# Fitting an antibody to an acidic face of ribosomal protein eL22

A surface crowded with carboxylates is costly to cover, because each one that gives up its water needs another partner. This site on the large ribosomal subunit protein eL22, from Digenea, posed that problem, with aspartates and glutamates interspersed among hydrophobic side chains.

Target sequence: MVVATAQKKKPQKPSGKKKQVHRFTIGCAPKVIDEDILDMVSLEKYLKERIKVNNKLNNLGKEVHIDHESNSVTVTANIPFSKRYLKYLTKKYLKRHKLRDFLRVVSKSKDSYELRFYNFETEDTDNEDED

Starting antibody Fv: VH: DVQLQESGPSLVKPSQTLSLTCSVTGDSVTGSSRSWIRKFPGNRLEYMGYVSIVGITTYNPSLKSRISITRDTSKNQYYLDLNSVTTEDTATYYCANRLGAYWGQGTLVTVSA VL: DIVLTQSPATLSVTPGNSVSLSCRASQSVYDDFHWYQQKSHESPRLLIKYATTLMSGIPSRFRGRGRGTRFRLSINSVETEDFGMYFCQQGNRYSSTFGGGTKLEIK

In silico complex, binder last:
Amino acid sequence: MVVATAQKKKPQKPSGKKKQVHRFTIGCAPKVIDEDILDMVSLEKYLKERIKVNNKLNNLGKEVHIDHESNSVTVTANIPFSKRYLKYLTKKYLKRHKLRDFLRVVSKSKDSYELRFYNFETEDTDNEDED
Amino acid sequence: DVQLQESGPSLVKPSQTLSLTCSVTGDSVTGSSRSWIRKFPGNRLEYMGYVSIVGITTYNPSLKSRISITRDTSKNQYYLDLNSVTTEDTATYYCANRLGAYWGQGTLVTVSA
Amino acid sequence: DIVLTQSPATLSVTPGNSVSLSCRASQSVYDDFHWYQQKSHESPRLLIKYATTLMSGIPSRFRGRGRGTRFRLSINSVETEDFGMYFCQQGNRYSSTFGGGTKLEIK
């Protein structure tokens, strides 16, 4: 929503000692799976190319790992990595592939998003996180 | 109560275009991804292609130069056009959802001089 | 193209016994894998989607297992209505393919 700046993508200030791995998954609602309008190989490739590490593209190294299943993509990061950053990139992917008018990115859990078709009768209420 | 029904010629001459229609009732033709599948003599199934709910077509690479799948929302139908047929295109043709939960009854098309 | 190899080609069984049908993919299809039944003079019927999800209206004696490259369809206590052809399908977006089929026939 927001004309949020890239500043929110910065690592958290107090990173403390070595600690947790961040893992987030983008999945699909059953109807989206059945209609097969989303290419997870393409989404994985897009994320590999667009996720910045140290403000640089194509700098994932060993810090960020991305793989896919038939209907989901998972990003595993050993560095600070926000769920909202993943949502932002996913929305850009959908727009680039002309899917933004059909699919919305909905939070399914604290560690996951789900791609769903719009329901025009409830369009704004379905954009809220559902944790 | 979604129903799919194929219609079109049962006999086509070599080198001509095979054109089939799938009529959809109980759902909008854009309500699901719509596919064509054929079964050859000898019980071999081939997935020919589909048109997605957003209108993007995906074709079997072996057919890509000859196949077209289109739809008409005003008639609630979708279509198969297969160009330059040979006797090897003789098969029973089915319309179905992409993930085949709903199938038409099938129509046998024979390609013969 | 991803090749699906079904085995056995023909399986003879006495009603009441249980069977297992096999399908192997030439490369991983994850769980994008489906089982169909086709009886004589009928259209194919989707039995199981995404390797393990039983379709509505399909008897619970049918069960799908597998992920990646190896998949099985089992039928507990085969009934006479179960005889016919069984096909596996991988749902790769750009080149979906079917296996060659397994004929389930009465012994």
């Amino acid at each position: 929503m927001v004309v949020a700046t890239a500043q929110k993508k910065k690592p958290q200030k107090p990173s403390g000692k070595k600690k947790q791995v961040h893992r987030f998954t983008i999945g699909c609602a059953p109807k989206v799976i059945d209609e097969d309008i989303l290419d997870m190989v393409s989404l994985e490739k897009y994320l590999k190319e667009r996720i910045k590490v140290n403000n640089k593209l194509n700098n994932l190294g060993k810090e960020v790992h991305i793989d896919h299943e038939s209907n989901s993509v998972t990003v595993t990061a050993n560095i600070p990595f926000s769920k909202r950053y993943l949502k932002y990139l996913t929305k850009k992917y959908l727009k680039r592939h002309k899917l933004r008018d059909f699919l919305r990115v909905v939070s399914k859990s604290k560690d996951s998003y789900e791609l769903r078709f719009y329901n025009f009768e409830t369009e704004d209420t379905d954009n809220e996180d559902e944790d | 109560d979604v129903q799919l029904q194929e219609s079109g010629p049962s006999l086509v001459k070599p080198s001509q275009t095979l054109s089939l229609t799938c009529s959809v009732t109980g759902d909008s033709v854009t309500g699901s991804s719509r596919s064509w599948i054929r079964k050859f003599p000898g019980n071999r199934l081939e997935y020919m292609g589909y048109v997605s709910i957003v209108g993007i077509t995906t074709y079997n690479p072996s057919l890509k130069s000859r196949i077209s799948i289109t739809r008409d929302t005003s008639k609630n139908q979708y279509y198969l056009d297969l160009n330059s047929v040979t006797t090897e295109d003789t098969a029973t043709y089915y319309c179905a959802n992409r993930l085949g939960a709903y199938w038409g009854q099938g129509t046998l098309v024979t390609v013969s001089a | 193209d991803i090749v699906l190899t079904q085995s056995p080609a023909t399986l003879s069984v006495t009603p009441g016994n249980s069977v297992s049908l096999s399908c192997r993919a030439s490369q991983s299809v994850y769980d994008d894998f489906h089982w169909y039944q086709q009886k004589s003079h009928e259209s194919p019927r989707l039995l199981i989607k995404y390797a393990t999800t039983l379709m509505s209206g399909i008897p619970s004696r049918f069960r799908g297992r597998g992920r990646g490259t190896r998949f099985r369809l089992s039928i507990n206590s085969v009934e006479t209505e179960d005889f016919g052809m069984y096909f596996c399908q991988q749902g790769n977006r750009y080149s979906s393919t079917f296996g060659g089929g397994t004929k389930l026939e009465i012994k």

All structures and binding effects described here were computed, not measured. Numbering is sequential along each chain. Binder residues carry the label VH or VL, and unlabelled residues belong to the target. Each trial made one or more swaps in the parent sequence, meaning the best design up to that point, and was compared with it. The starting antibody could not be placed reliably on the target.

## VL CDR1 and the surrounding loops

Trial 1, VH Ser32Asp with VL Tyr30Gln/Tyr50Thr, gave a poorer predicted binder. It removed two aromatic rings and added an acid, but neither design had a dependable pose, so contacts could not explain the result. The starting sequence stayed.

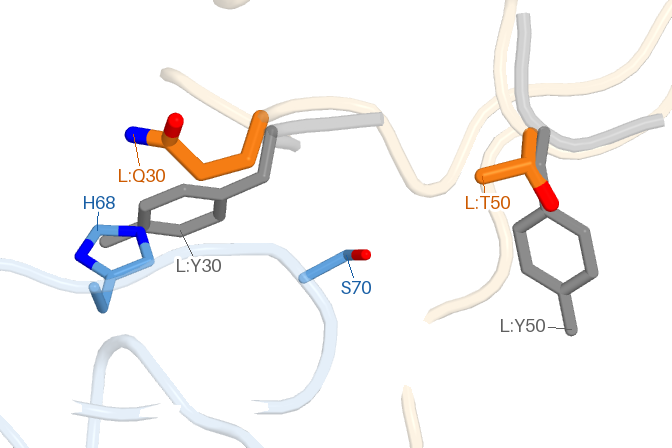
VL Tyr30Gln/Tyr50Thr near target His68 and Ser70, with the old binder laid onto the new pose, old side chains in gray, new ones in orange and target residues in blue. In every panel, a dashed line is a polar contact in that particular model; the text goes by what most predictions agree on, which may be fewer bonds.

In trial 2, VH Ser33Pro/Tyr50Val with VL Asp31Ser/Tyr50Pro was predicted to weaken binding and was dropped. The prolines may have restricted the loops unfavorably, though again there was no trustworthy complex to inspect.

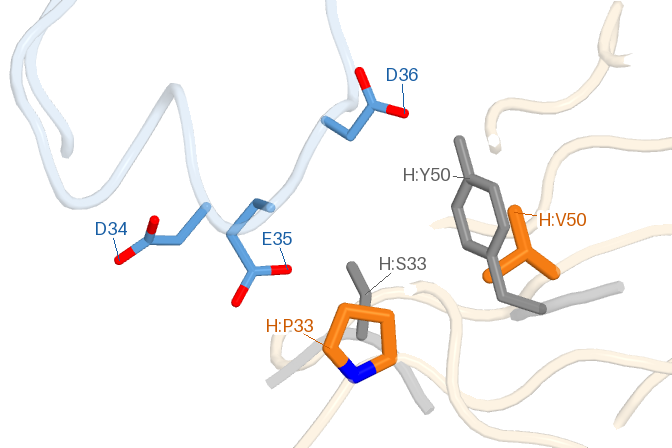
VH Ser33Pro/Tyr50Val beside target Asp34, Glu35 and Asp36.

Trial 3 made the single swap VL Asp32Asn, a predicted gain that became the parent sequence. The antibody now settled into a defined pose, although VL Asn32 only grazed Ser70. Since asparagine keeps the shape of aspartate without its charge, the benefit plausibly came from less repulsion with an acidic surface.

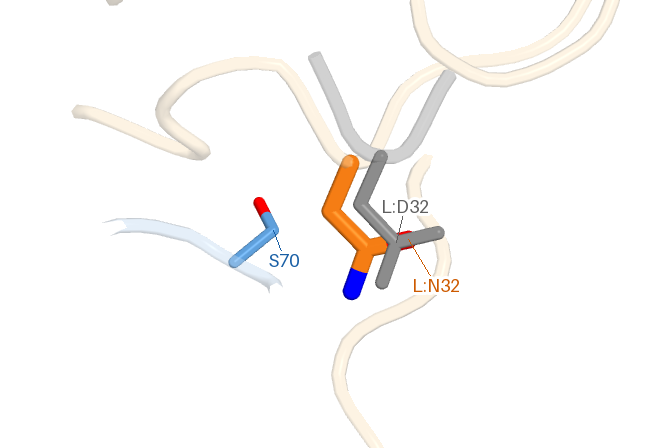
VL Asp32Asn next to target Ser70.

Trial 4 combined VH Val54Ile/Leu99Asp with VL Asp31Thr/Asn32Leu and produced a predicted loss. In the parent sequence, VH Val54 lay against Ile37 and Phe102, VL Asp31 hydrogen-bonded to Ser70, and VH Leu99 brushed Asp34. The variant had no reliable pose and was discarded. Putting an acid near Asp34 was one possible cause, but no swap was isolated.

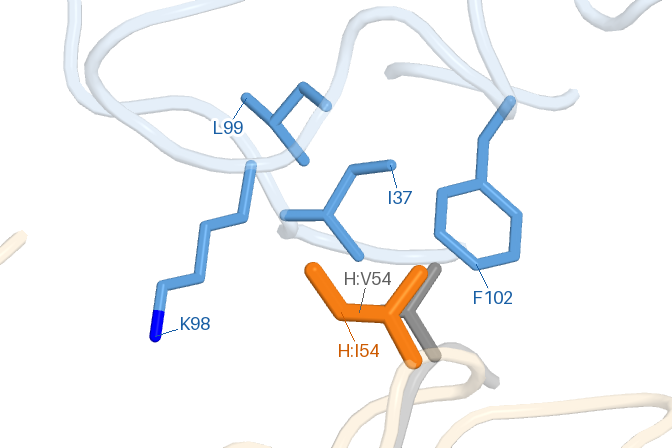
VH Val54Ile with target Ile37, Lys98, Leu99 and Phe102.

## The CDR3 loops and Asp36

Trial 5, VH Val54Ile/Arg98Tyr with VL Tyr30Thr/Tyr94Arg, was predicted to strengthen binding, and all four swaps were carried forward. VH Arg98 had formed a salt bridge with Asp36 and a hydrogen bond to the Asp34 backbone. Its replacement, VH Tyr98, stayed against Asp36 and hydrogen-bonded to it. The salt bridge passed to VL Arg94, which also rested on Asp39, a residue the old tyrosine had hardly reached.

Nearby, VH Tyr50 gained packing on Asp36 as VL Arg93 let go of it. VH Ile54 kept Phe102 but not Ile37, VL Thr30 kept His68, and VL Asp31 gained a bond to the Ser70 backbone while coming close to the like charge of Glu69. The new arrangement around Asp36 was a reasonable explanation, though the gain belonged to the set.

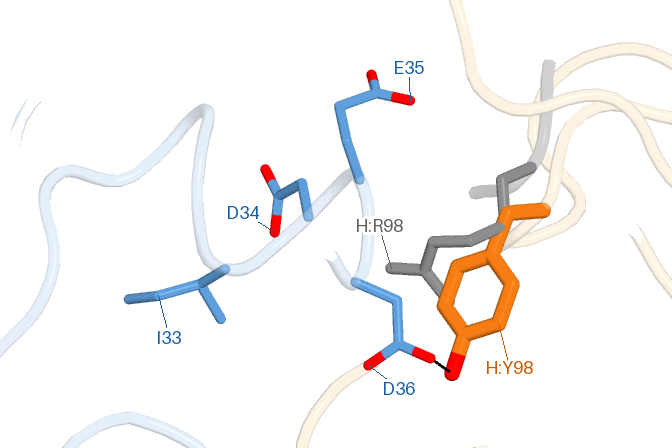
VH Arg98Tyr beside target Ile33, Asp34, Glu35 and Asp36.

## VH CDR1 and the helix bearing Glu35

Trial 6 introduced VH Ser32Leu/Arg34Trp with VL Asp31Thr, giving a poorer predicted binder that was not kept. VH Leu32 packed against Glu35, which the serine had only skimmed, and VL Thr31 kept a hydrogen bond to Ser70, though not to its backbone. Several packing contacts disappeared, including VH Tyr50 on Asp36 and VH Ile53 on Ile37. Neither residue at VH position 34 steadily touched the target, so any harm from the bulky tryptophan was probably indirect.

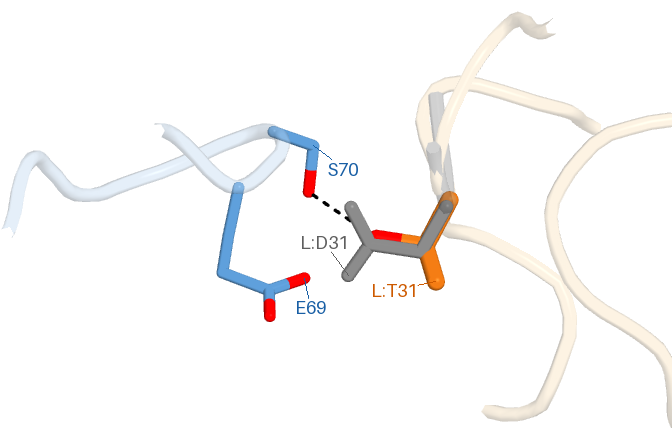
VL Asp31Thr near target Glu69 and Ser70.

In trial 7, VH Ser33Thr alone left predicted binding essentially unchanged, and the parent sequence stood. The serine had held Glu35 through packing and hydrogen bonds involving both backbones and side chains. Threonine, which retains the hydroxyl, reproduced that network, while VL Arg94 lost its packing on Asp39.

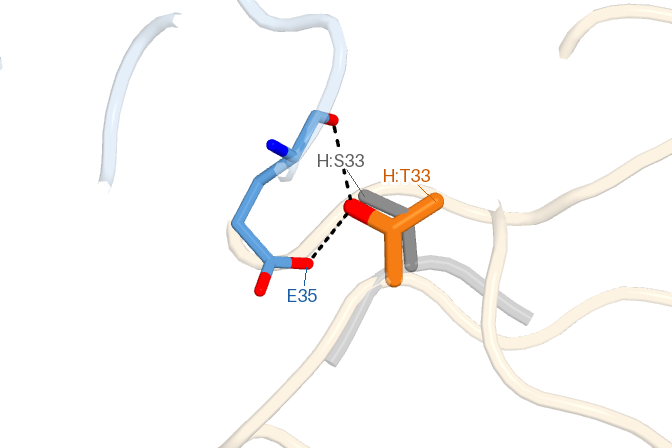
VH Ser33Thr against target Glu35.

Trial 8, VH Gly31Phe/Ser32Asp with VL Arg93Ser, made no appreciable predicted difference and was set aside. VH Phe31 bonded to Lys31 through its backbone just as glycine had. VH Asp32 gained a salt bridge with Lys31 but also sat against Glu35, so attraction and repulsion may have cancelled. VL Ser93 gave up the arginine's contact with Val41.

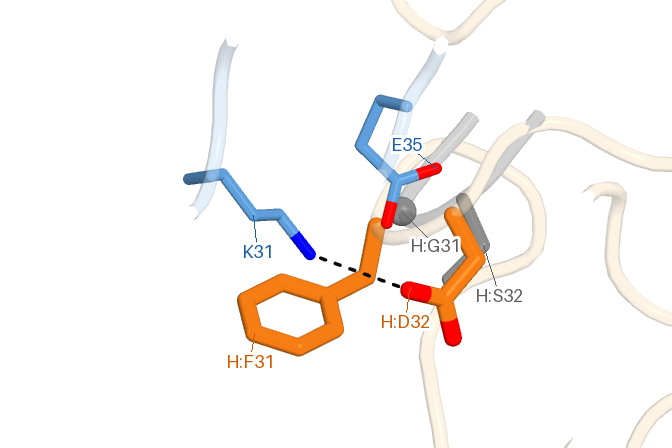
VH Gly31Phe/Ser32Asp with target Lys31 and Glu35.

Trial 9 brought VH Ser33Leu/Ile54Arg/Leu99Ile together with VL Asp31Glu, for a large predicted loss. The variant could no longer be placed with confidence and was rejected. VH Leu33 lacked the hydroxyl that had engaged Glu35, VH Arg54 put a charge where isoleucine had met Phe102, and VL Glu31 lengthened an acid already near Glu69. Any of these could have contributed.

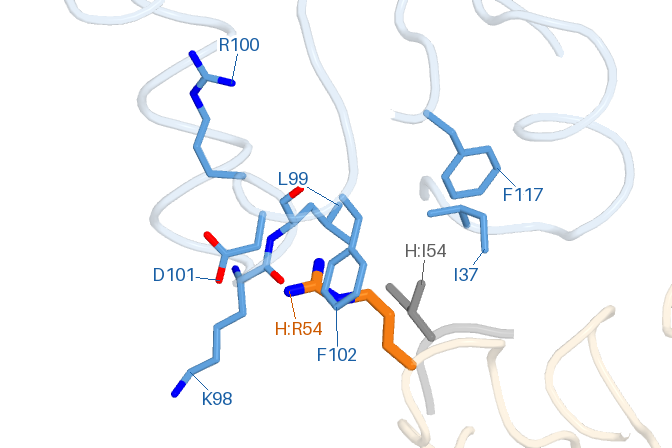
VH Ile54Arg laid onto the earlier design's pose, among target residues including Ile37, Phe102 and Phe117.

With VH Ser32Leu/Ser33Thr and VL Ser95Pro, trial 10 yielded a far better predicted binder and a new parent sequence. VH Leu32 lay against Glu35, and VH Thr33 preserved the hydrogen bonds to it. VH Ile53 reached Lys31 and VH Ile54 reached Ile37, although VH Tyr50 and VL Tyr50 lost their bonds to the backbones of Asp36 and Ile33, respectively.

These contacts did not readily explain so large a gain. The threonine swap had been neutral alone, and the leucine swap had appeared in a losing set. VL Pro95 made no lasting target contact but might have stiffened the loop carrying VL Arg94, an idea that no single swap tested.

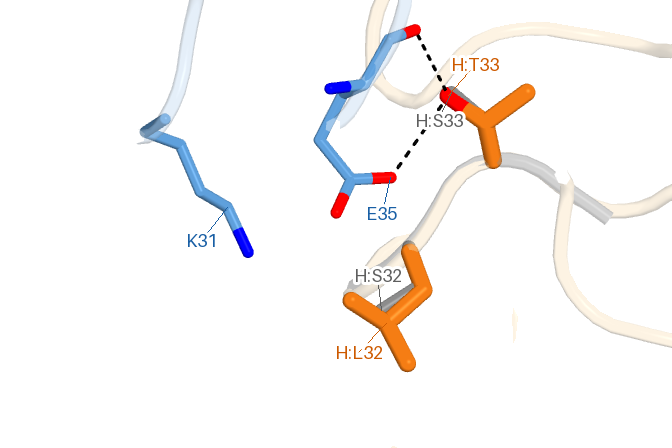
VH Ser32Leu/Ser33Thr beside target Lys31 and Glu35.

## The His68 to Ser70 edge and the adjoining acidic stretch

Trial 11, VL Thr30Asp/Asp31Gly/Asn92Leu, was predicted to weaken binding greatly and went no further. VL Asp30 lay against the acidic Glu69, whereas threonine had contacted His68. VL Gly31 lost the hydrogen bonds to Ser70, and VL Leu92 exchanged a hydrogen bond to His68 for packing on His68 and Val41. This edge seemed to need polar partners, for which added hydrophobic contact was a poor substitute.

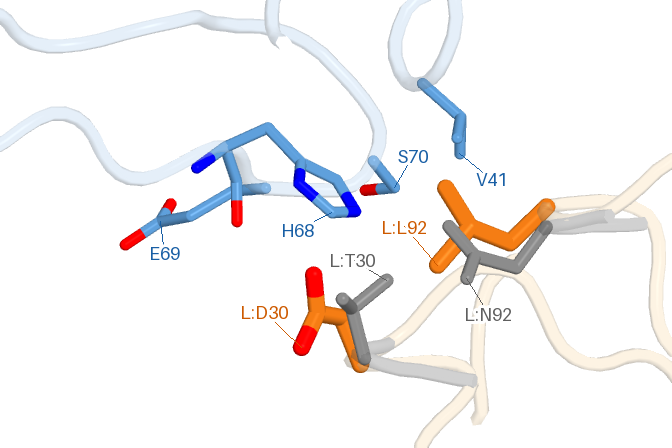
VL Thr30Asp/Asn92Leu with target Val41, His68, Glu69 and Ser70.

In trial 12, VH Tyr98Trp/Leu99Tyr with VL Tyr50Asn/Arg93Lys gave a predicted loss, leaving the parent sequence in place. VH Trp98 still covered Asp36, and VH Tyr99 made fuller contact with Asp34. However, VL Asn50 lost the tyrosine's packing on Ile33 and Ser70, and VL Lys93 scarcely reached Val41. The VL losses may have outweighed anything the larger VH rings offered.

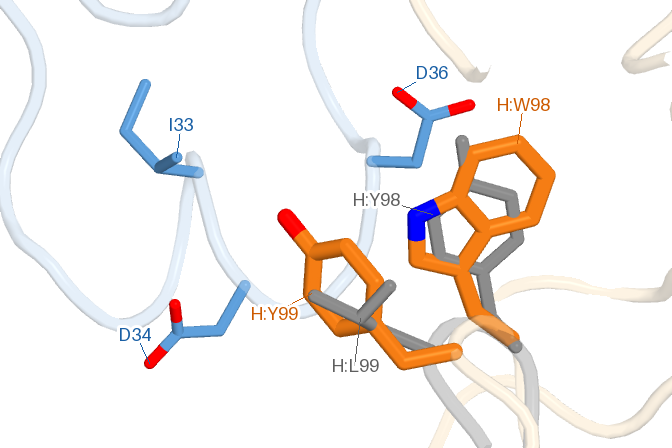
VH Tyr98Trp/Leu99Tyr near target Ile33, Asp34 and Asp36.

Trial 13 paired VH Thr58Asn with VL Asp31Thr/Met55Glu and produced a better predicted binder, which became the parent sequence. VL Thr31 kept a hydrogen bond to Ser70 while removing the negative charge beside Glu69. VL Thr30 now packed on Glu69 and took over the bond to the Ser70 backbone, and VH Tyr50 regained the Asp36 backbone. Some packing was lost, including VH Leu32 on Glu35.

Relief of repulsion was an attractive reading, but VL Asp31Thr had also been in the losing sets of trials 4 and 6. Companion swaps may have masked its benefit there, or the other two swaps here, which made no steady target contact, may have helped indirectly.

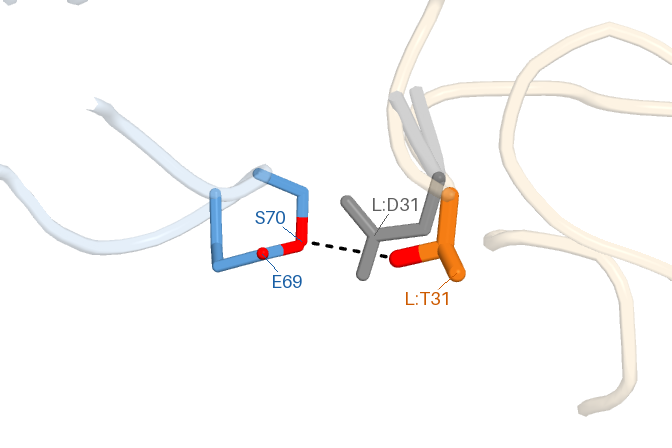
VL Asp31Thr alongside target Glu69 and Ser70.

Trial 14, VL Thr30Phe/Asn92Leu/Arg94Phe, brought a large predicted loss and was discarded. No dependable pose remained. Hydrophobic side chains had replaced the residues bonding to the Ser70 backbone and His68, along with the arginine that by now bridged both Asp36 and Asp39. Leaving those polar groups without partners was the likely cost.

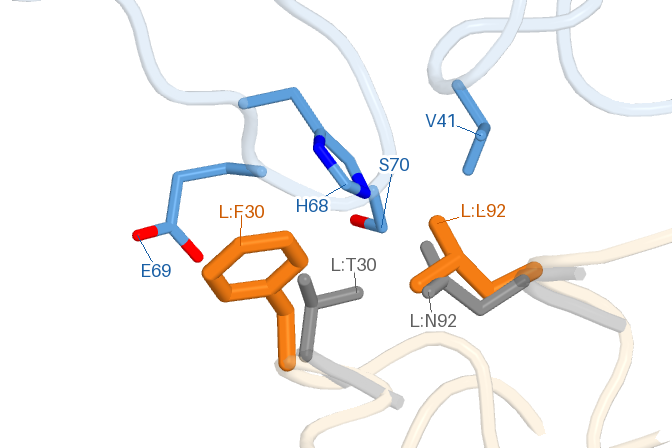
VL Thr30Phe/Asn92Leu laid onto the earlier design's pose, with target Val41, His68, Glu69 and Ser70.

## The Asp36 loop and the Phe102 patch

In trial 15, VH Leu32Gly/Tyr98Arg with VL Arg93Asn came out about level in predicted binding and was not adopted. VH Arg98 still packed on Asp36 and added hydrogen bonds to the Ile33 and Asp34 backbones, without recovering its earlier salt bridge. VH Leu32 had little contact to lose. Weaker contact at Val41 and lost packing on Ile33 and Ile37 may have offset the new bonds.

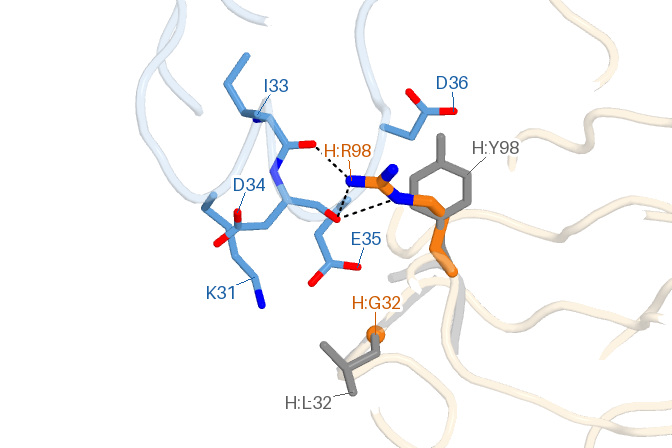
VH Leu32Gly/Tyr98Arg with target Lys31 and Ile33 through Asp36.

Trial 16, VH Gly31Ser/Ile54Tyr/Tyr98Asn, was predicted to weaken binding, so the parent sequence remained. VH Ser31 kept the backbone bond to Lys31, and VH Tyr54 extended the Ile37 and Phe102 contacts to Phe117. VH Asn98 bonded to the Asp34 backbone but no longer covered Asp36, as arginine, tyrosine and tryptophan all had. That may have been the cost, although a penalty for burying the hydroxyl of VH Tyr54 could not be excluded.

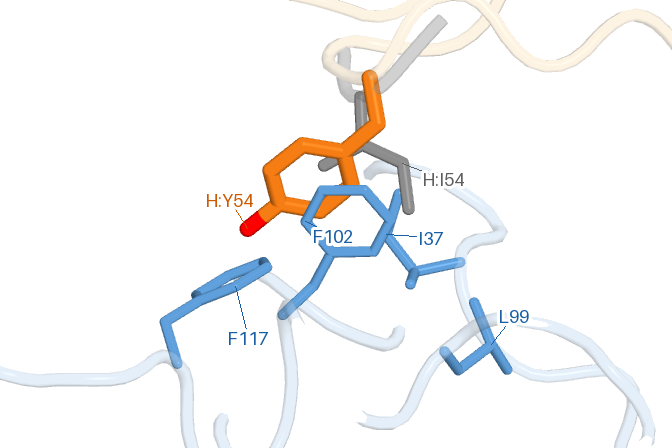
VH Ile54Tyr among target Ile37, Leu99, Phe102 and Phe117.

Trial 17 made the lone swap VL Arg94Tyr and gave a far poorer predicted binder, which was rejected. The arginine had supplied salt bridges to Asp36 and Asp39 and a hydrogen bond to the Asp36 backbone, and without it the pose became uncertain. Tyrosine here had been compatible with a defined pose in trial 3, perhaps because VH Arg98 then provided the countercharge for Asp36.

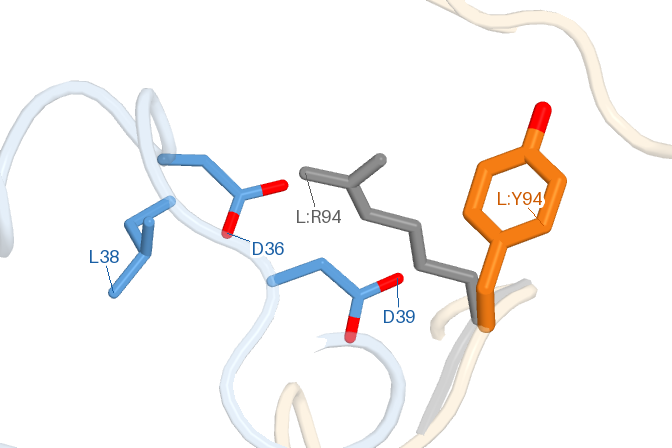
VL Arg94Tyr laid onto the earlier design's pose, beside target Asp36, Leu38 and Asp39.

## The whole interface

The best design came from trial 13 and was a far better predicted binder than the start, with a confidently modelled interface. It carried VH Ser32Leu/Ser33Thr/Val54Ile/Thr58Asn/Arg98Tyr and VL Tyr30Thr/Asp31Thr/Asp32Asn/Met55Glu/Tyr94Arg/Ser95Pro.

Final sequence: VH: DVQLQESGPSLVKPSQTLSLTCSVTGDSVTGLTRSWIRKFPGNRLEYMGYVSIIGITNYNPSLKSRISITRDTSKNQYYLDLNSVTTEDTATYYCANYLGAYWGQGTLVTVSA VL: DIVLTQSPATLSVTPGNSVSLSCRASQSVTTNFHWYQQKSHESPRLLIKYATTLESGIPSRFRGRGRGTRFRLSINSVETEDFGMYFCQQGNRRPSTFGGGTKLEIK

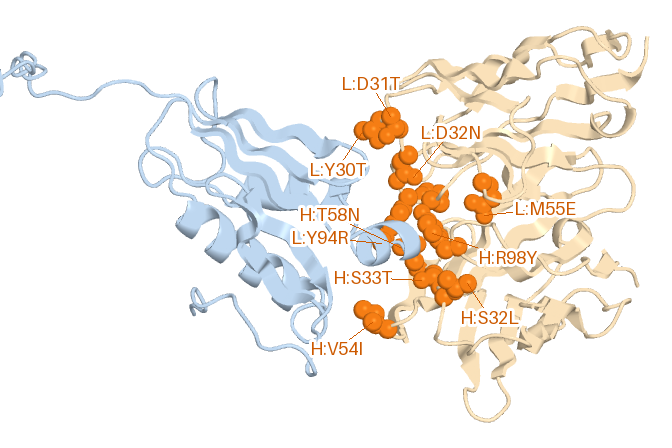
The final complex, with the target in pale blue, the binder in pale orange and side chains that differ from the start as orange spheres.

The predictions most clearly favored arginine at VL position 94, paired with Asp36 and Asp39, and neutral asparagine over aspartate at VL position 32. Single swaps supported both. Around Asp36 they also favored VH Tyr50 for hydrogen bonding and a sizeable side chain, tyrosine or arginine, at VH position 98. Glu35 was served by a small hydroxyl residue, serine or threonine, at VH position 33.

With less certainty, they favored aliphatic VH Ile53 and VH Ile54 on the patch of Ile37, Phe102 and Phe117, and VL Tyr50 against Ile33 and Asp34. The edge from His68 to Ser70 suited neutral polar residues, namely VL Thr30, VL Thr31 and VL Asn92, while the framework's VL Arg67 paired with Glu69. VL Pro95 accompanied a large predicted gain, though its role remained unresolved. The predictions argued against removing the countercharge for Asp36, crowding Glu69 with acids, or trading hydrogen-bonding side chains for hydrophobic bulk.